Client: The target is the PerC family transcriptional regulator from Escherichia coli.

Target sequence: MSTQKRRLEAVEDLIALKLEVAGCWRRASARWLTVMGEADITDAQREWLLRRREYCMSQIMPPGKVNSEK

Starting nanobody: DVQLVESGGGLVNPGGSLRLSCAASGRTSRIPYMGWFRQAPGKEREFVVAIDRDGSTKDAVSLEGRFTISRDNAKNTVYLQINSLRPEDTAVYYCASLLGAGSSGAVNDFLYHYWGQGTLVTVSS

Here is the predicted structure of the unmutated complex.
Amino acid sequence: MSTQKRRLEAVEDLIALKLEVAGCWRRASARWLTVMGEADITDAQREWLLRRREYCMSQIMPPGKVNSEK
Amino acid sequence: DVQLVESGGGLVNPGGSLRLSCAASGRTSRIPYMGWFRQAPGKEREFVVAIDRDGSTKDAVSLEGRFTISRDNAKNTVYLQINSLRPEDTAVYYCASLLGAGSSGAVNDFLYHYWGQGTLVTVSS
């Protein structure tokens, strides 16, 4: 194997991406979870989605935990 | 899909300058952020600089302003101007597209959707 790409495969979902741009991190995380439940998600895509949700959650809960009404 | 092609790498002397290009093609009308990363031998890939569609930039402070990004939206191309090159700048430089996430995610390489093949910059010692 001469090429080492990350073992993650990104998933494009316009609803989740628009929620992220709007700063709606809790709803974006929930939308990514819905995407993860679709029947054709591969293991590489699932790993990417897990990391994407971790990123979204990190935007909600910095040290000192902030309000998450969004 | 988006395709990214870097160019402009090569061998340069210390103190010199180099301009890298990243041409984007495909579904480019929706790309809010373009960024540059680099990976030196034996090191992890690191964020260099990013630019949004409006020209706002975010850069890695440790690079002391020697790296300037610009964008030509008509050509769907971003440029990386590297000045005052040092041997430690030797690396493969990658262009990438960030969807969603906004500027708070620009430094996180795993959030970027599309990546170029990389272009090698070698600064002679």
């Amino acid at each position: 194997m001469s090429t080492q790409k990350r073992r993650l495969e990104a998933v494009e979902d316009l609803i989740a991406l628009k929620l992220e741009v709007a700063g709606c991190w809790r709803r974006a995380s929930a939308r990514w979870l819905t995407v993860m439940g679709e029947a054709d998600i591969t293991d590489a895509q699932r790993e990417w989605l897990l990391r994407r949700r971790e990123y979204c959650m990190s935007q909600i809960m910095p040290p000192g935990k902030v309000n998450s009404e969004k | 899909d988006v395709q990214l092609v870097e160019s402009g790498g090569g061998l340069v002397n210390p103190g010199g300058s180099l301009r890298l290009s990243c041409a984007a093609s495909g579904r480019t009308s929706r790309i809010p952020y373009m960024g540059w990363f680099r990976q030196a031998p034996g090191k992890e890939r690191e964020f260099v600089v990013a630019i949004d569609r409006d020209g706002s930039t975010k850069d890695a402070v440790s690079l002391e302003g020697r790296f300037t990004i610009s964008r030509d939206n008509a050509k769907n191309t971003v440029y990386l101007q590297i000045n005052s090159l040092r041997p430690e700048d030797t690396a493969v430089y990658y262009c990438a597209s960030l969807l969603g996430a906004g500027s708070s995610g620009a430094v996180n390489d795993f959030l970027y959707h599309y990546w170029g093949q990389g272009t090698l910059v070698t600064v002679s010692s």

Consultant: All structures and binding effects discussed here are computed, not measured.

Client: Numbering each chain sequentially, what does G100M/H113Y in the binder's CDR3 loop do?

Consultant: The starting nanobody has no reliable placement on the target, so neither old residue has contacts to assign. The pair is predicted to weaken binding. The placement stays uncertain, leaving the loss unexplained.

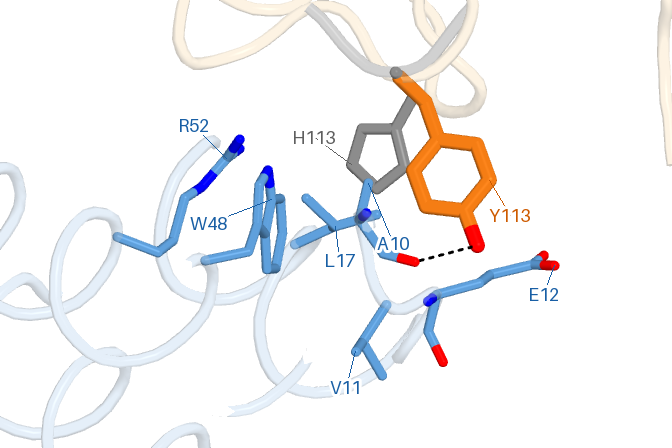
H113Y near target Glu12, Leu17 and Trp48, with the old side chain gray, the new one orange and target residues blue. The close-ups each come from a single predicted structure, whose polar contacts are dashed; a bond that most other predictions lack is treated as absent in the text.

Client: What about A101N/H113R, also in CDR3?

Consultant: This design is inferior to the start by the score. Neither version gives trustworthy contacts to explain why.

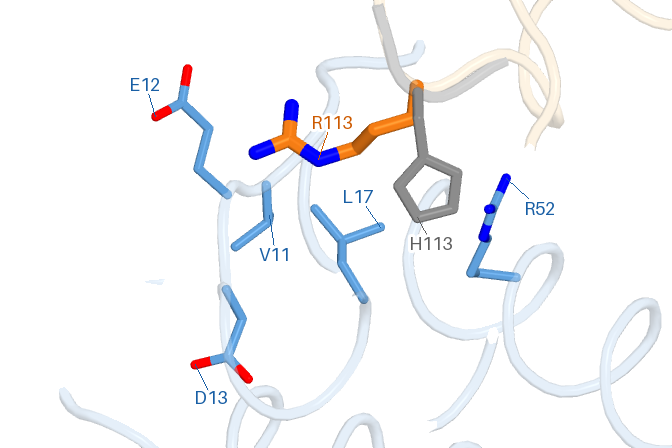
H113R near target Glu12, Asp13 and Arg52, with the old binder laid onto the new pose.

Client: And F110Y/Y114Q, toward the end of that loop?

Consultant: These mutations are expected to hurt. There is still no dependable pose to interpret, and the start remains the current lead.

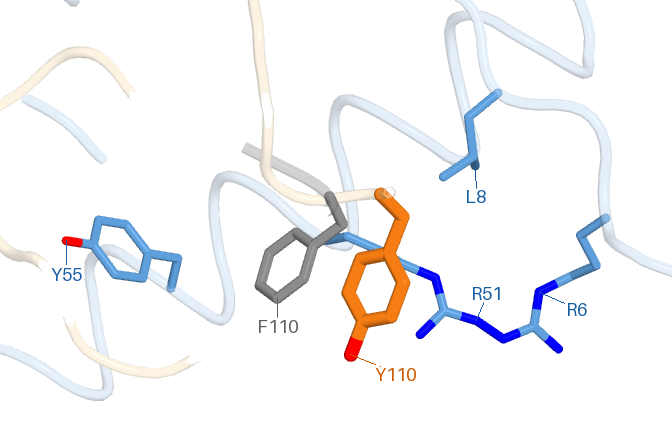
F110Y with target Leu8, Arg51 and Tyr55.

Client: How does G102N/S103E fare, in the middle of CDR3?

Consultant: It is predicted to strengthen binding greatly and becomes the current lead. The binder now has a well-defined pose. Its Asn102 rests against target Trp25 and hydrogen-bonds to target Tyr55 and Gln59, with a backbone hydrogen bond to that tyrosine too. Binder Glu103 makes no lasting contact. An amide can both donate and accept hydrogen bonds, so Asn102 plausibly anchors the loop, though the two mutations are not separated.

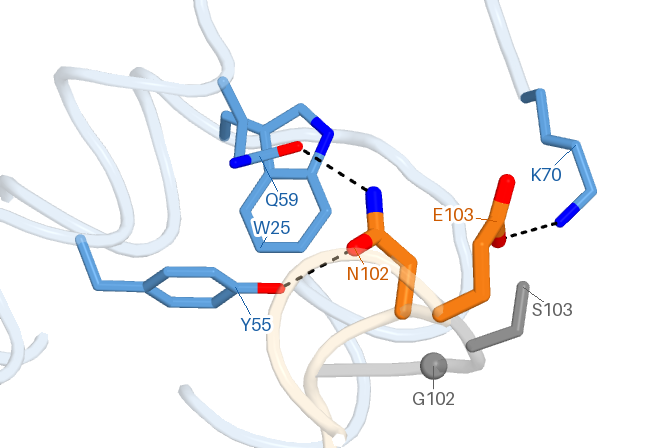
G102N/S103E with target Trp25, Tyr55 and Gln59.

Client: Next is S104V/N108I. In CDR3, Ser104 hydrogen-bonds to target Gln59, while Asn108 has no regular partner.

Consultant: The design is far superior by the score, and both mutations carry forward. Binder Val104 lies against target Gln59, and Ile108 grazes target Tyr55. Binder Phe110 and His113 gain packing against target Leu8 and Leu17, respectively, while binder Gly105 loses a backbone hydrogen bond to target Tyr55. Better nonpolar packing along the loop may outweigh the lost hydrogen bonds.

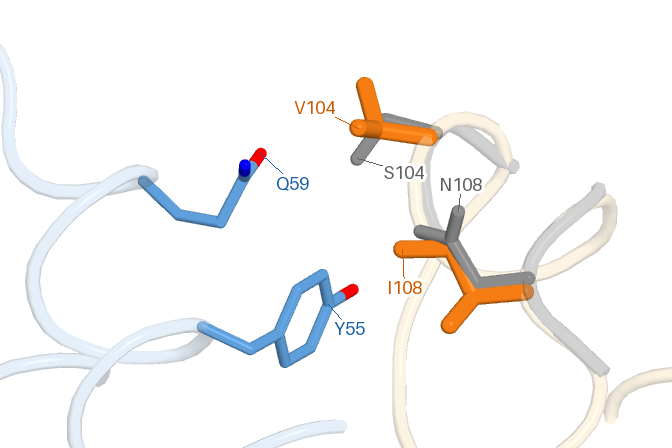
S104V/N108I with target Tyr55 and Gln59.

Client: What of I108V/Y114S? Binder Ile108 has that light contact, and Tyr114 hydrogen-bonds to target Glu12.

Consultant: This is predicted to be very damaging. Neither new residue keeps hold of the target. Binder Arg27 also loses its salt bridge to target Glu12, and binder His113 comes away from target Glu12 and Leu17. Serine is probably too short to reach the glutamate, although the smaller valine may contribute.

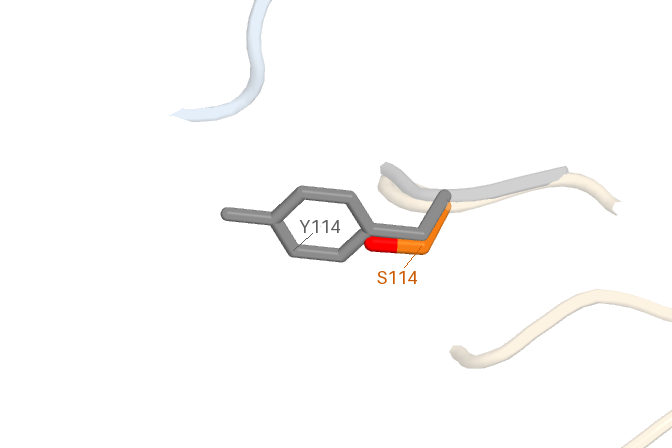
Y114S, with the old binder laid onto the new pose and no target residue near enough to draw.

Client: In CDR1, Ile31 has no stable contact and Pro32 just brushes target Val21. What happens with I31T/P32K?

Consultant: The pair is predicted to be advantageous and gives the new current lead. Binder Lys32 packs against target Val21, while Thr31 remains unengaged. Binder Arg30 gains a salt bridge to target Glu12 and packing against target Leu14, though binder His113 gives up its packing against target Glu12 and Leu17. Lysine's long hydrocarbon stem suits valine, and removing proline may let CDR1 settle closer.

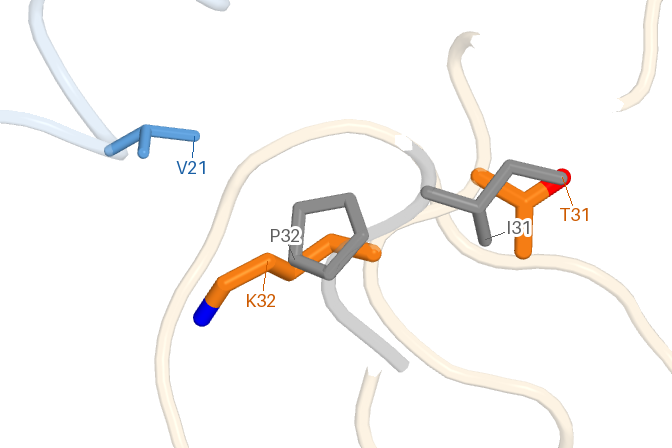
I31T/P32K with target Val21.

Client: R30L/G105P replaces that arginine, along with a CDR3 glycine that skims target Tyr55. What is the result?

Consultant: Binding is predicted to weaken sharply, and the binder can no longer be placed reliably. Leucine cannot form the salt bridge to target Glu12, and proline restricts a backbone that glycine leaves flexible. Either could be responsible.

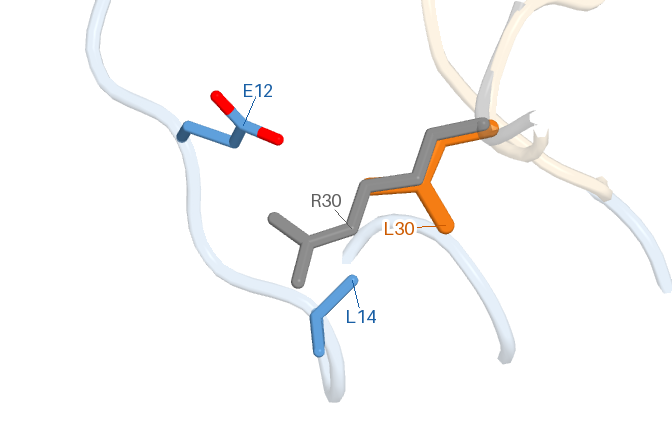
R30L with target Glu12 and Leu14, the variant laid onto the earlier pose.

Client: And G105T/Y114F, changing the same glycine and the binder tyrosine bonded to target Glu12?

Consultant: It is expected to hurt badly, and the pose becomes uncertain. Phenylalanine keeps the ring but lacks the hydrogen-bonding hydroxyl, while branched threonine may distort the loop.

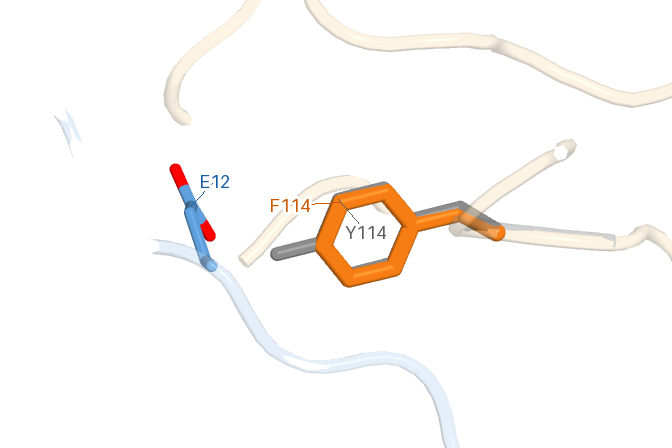
Y114F with target Glu12, the variant laid onto the earlier pose.

Client: Consider G100L/A101E. Binder Gly100 lightly touches target Leu17, Glu20, Val21 and Arg52. Binder Ala101 has a backbone hydrogen bond to target Glu20 and sits against target Tyr55.

Consultant: By the score, this design is far inferior to the current lead. Binder Leu100 meets target Leu17, and Glu101 forms a salt bridge with target Arg52 but lies near the negative target Glu20. Binder Phe110 and His113 gain packing, yet binder Lys32 leaves target Val21, Asn102 leaves target Trp25, and Leu99 loses its backbone hydrogen bond to target Arg52. Crowding and charge repulsion probably shift the loop.

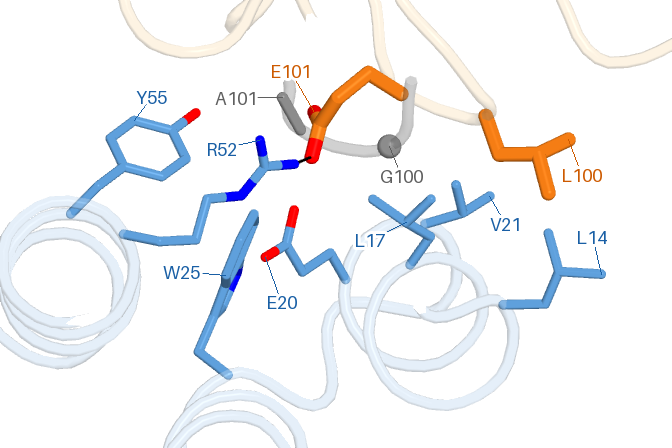
G100L/A101E with target Leu17, Glu20, Arg52 and Tyr55.

Client: What about G105L/F110L? Binder Gly105 skims target Tyr55, while Phe110 packs against target Leu8 and Arg51 and has a backbone hydrogen bond to target Trp48.

Consultant: The mutations are predicted to weaken binding substantially. Binder Leu105 presses against target Tyr55, but Leu110 retains only target Leu8. Binder Asn102 loses a hydrogen bond to target Tyr55, and Lys32 loses target Val21. Leucine may be a poor substitute for the broad ring, and bulk at binder position 105 may disturb its neighbors.

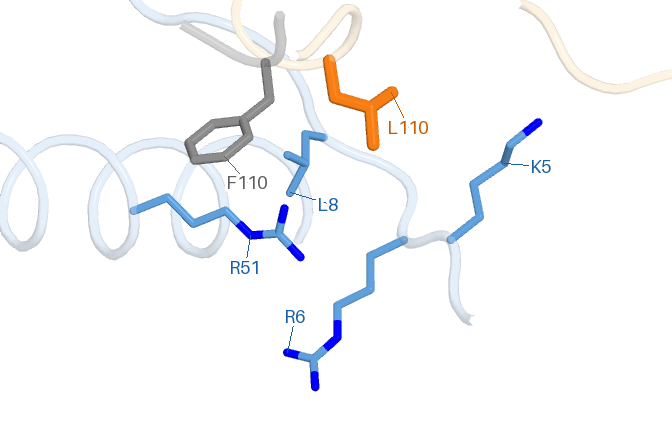
F110L with target Leu8 and Arg51.

Client: How does I108V/Y114F do, where the old residues graze target Tyr55 and hydrogen-bond to target Glu12?

Consultant: Conservative as it looks, it is predicted to be severely damaging, with no dependable pose. Every design replacing binder Tyr114 fares worse, which suggests its hydroxyl matters, but each carries a second mutation.

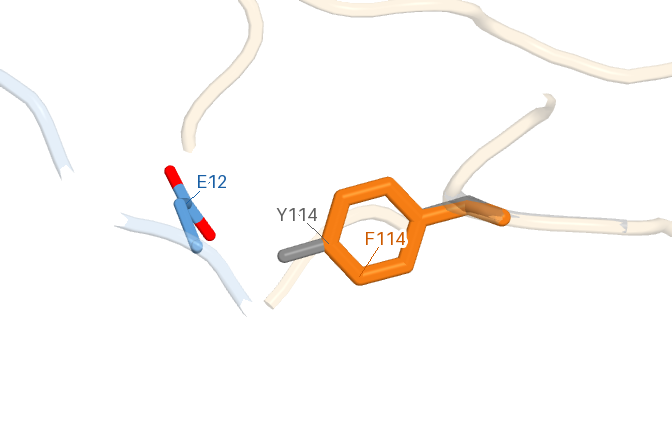
Y114F beside target Glu12, with this variant overlaid on the earlier pose.

Client: Then A101M/Y112W? Binder Ala101 contacts target Glu20 and Tyr55, and CDR3's Tyr112 only just reaches target Ala10.

Consultant: This pair is expected to hurt considerably. Binder Met101 keeps the backbone hydrogen bond and packs against target Glu20, Trp25, Arg52 and Tyr55, while Trp112 finds no steady partner. Binder Gly105 and Ile108 gain contacts with target Tyr55, but Asn102 loses its backbone hydrogen bond there, and Val104 leaves target Gln59. The added packing may come at the cost of the loop's fit.

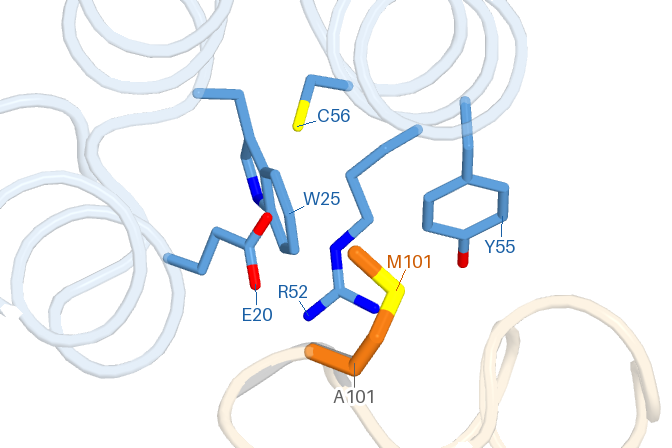
A101M with target Glu20, Trp25, Arg52 and Tyr55.

Client: What does K32R/L111W do? Binder Lys32 rests on target Val21. CDR3's Leu111 packs against target Arg52 and Tyr55, with a backbone hydrogen bond to the arginine.

Consultant: It is markedly inferior by the score. Binder Trp111 spreads across target Trp48, Arg51, Arg52 and Tyr55 but lacks that hydrogen bond, and Arg32 has no persistent contact. Binder His113 gains target Glu12, while Val104 loses target Gln59. The large ring may displace the backbone, though the lost CDR1 contact could matter as much.

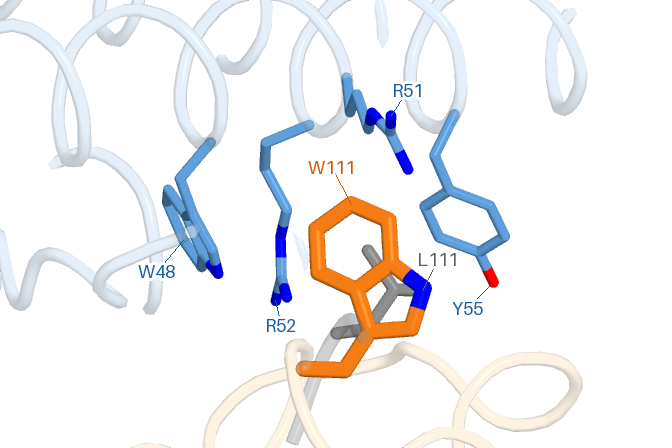
L111W with target Trp48, Arg51, Arg52 and Tyr55.

Client: And N102G/F110D? Binder Asn102 engages target Trp25, Tyr55 and Gln59, and binder Phe110 engages target Leu8, Trp48 and Arg51.

Consultant: Binding is predicted to weaken greatly. Binder Asp110 keeps those partners and adds a salt bridge to target Arg51, but Gly102 retains only the backbone hydrogen bond to target Tyr55. Binder Lys32 and Val104 also lose their packing. The new charge pair apparently cannot make up for removing the amide and the ring together.

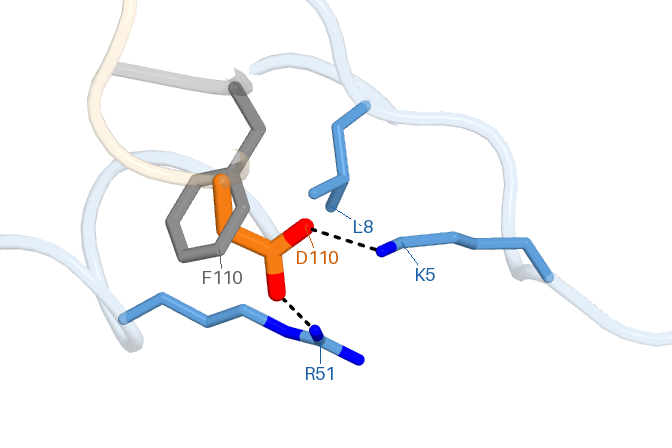
F110D with target Lys5, Leu8 and Arg51.

Client: L99F/N102A changes that asparagine and CDR3's Leu99, which lies against target Glu12 and Leu17 and has a backbone hydrogen bond to target Arg52. How does it compare?

Consultant: It is predicted to be highly damaging, and the binder's placement becomes unclear. Alanine lacks the amide, and phenylalanine may be too bulky, but there are no reliable contacts to confirm either idea.

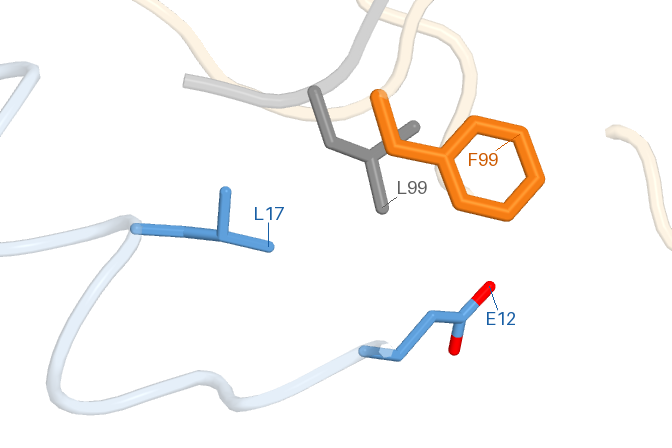
L99F with target Glu12 and Leu17.

Client: Which design is best overall?

Consultant: The current lead, carrying I31T/P32K/G102N/S103E/S104V/N108I. It is far superior to the start by the score and has a confidently predicted interface.

Final sequence: DVQLVESGGGLVNPGGSLRLSCAASGRTSRTKYMGWFRQAPGKEREFVVAIDRDGSTKDAVSLEGRFTISRDNAKNTVYLQINSLRPEDTAVYYCASLLGANEVGAVIDFLYHYWGQGTLVTVSS

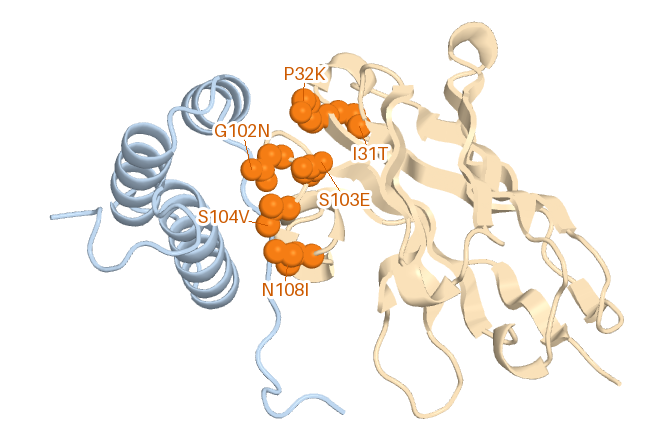
The final complex, with the target pale blue, the binder pale orange and side chains that differ from the start as orange spheres.

Client: What does this target want from a binder?

Consultant: The predictions favor an interface carried by CDR3 and supported by CDR1, although paired mutations make each position's preference an inference.

In CDR3, they favor small residues at 100, 101 and 105, an amide at 102 for target Trp25, Tyr55 and Gln59, and nonpolar Val104 and Ile108. Binder Leu99, Phe110 and Leu111 combine packing with backbone hydrogen bonds to the target helix bearing Trp48 and Arg52. Binder His113 fits against target Ala10 and Trp48 and hydrogen-bonds to the backbone of target Val11.

Around target Glu12, they favor a positive charge at binder position 30 and a tyrosine hydroxyl at 114, while the nearby negative Asp1 of the binder's framework is a possible liability. Binder Lys32 supplies packing against target Val21.

The predictions argue against enlarging the small CDR3 residues, placing an acid beside target Glu20, and giving up the hydrogen bonds of binder Asn102, Leu111 or Tyr114, even when extra packing or a salt bridge comes in exchange.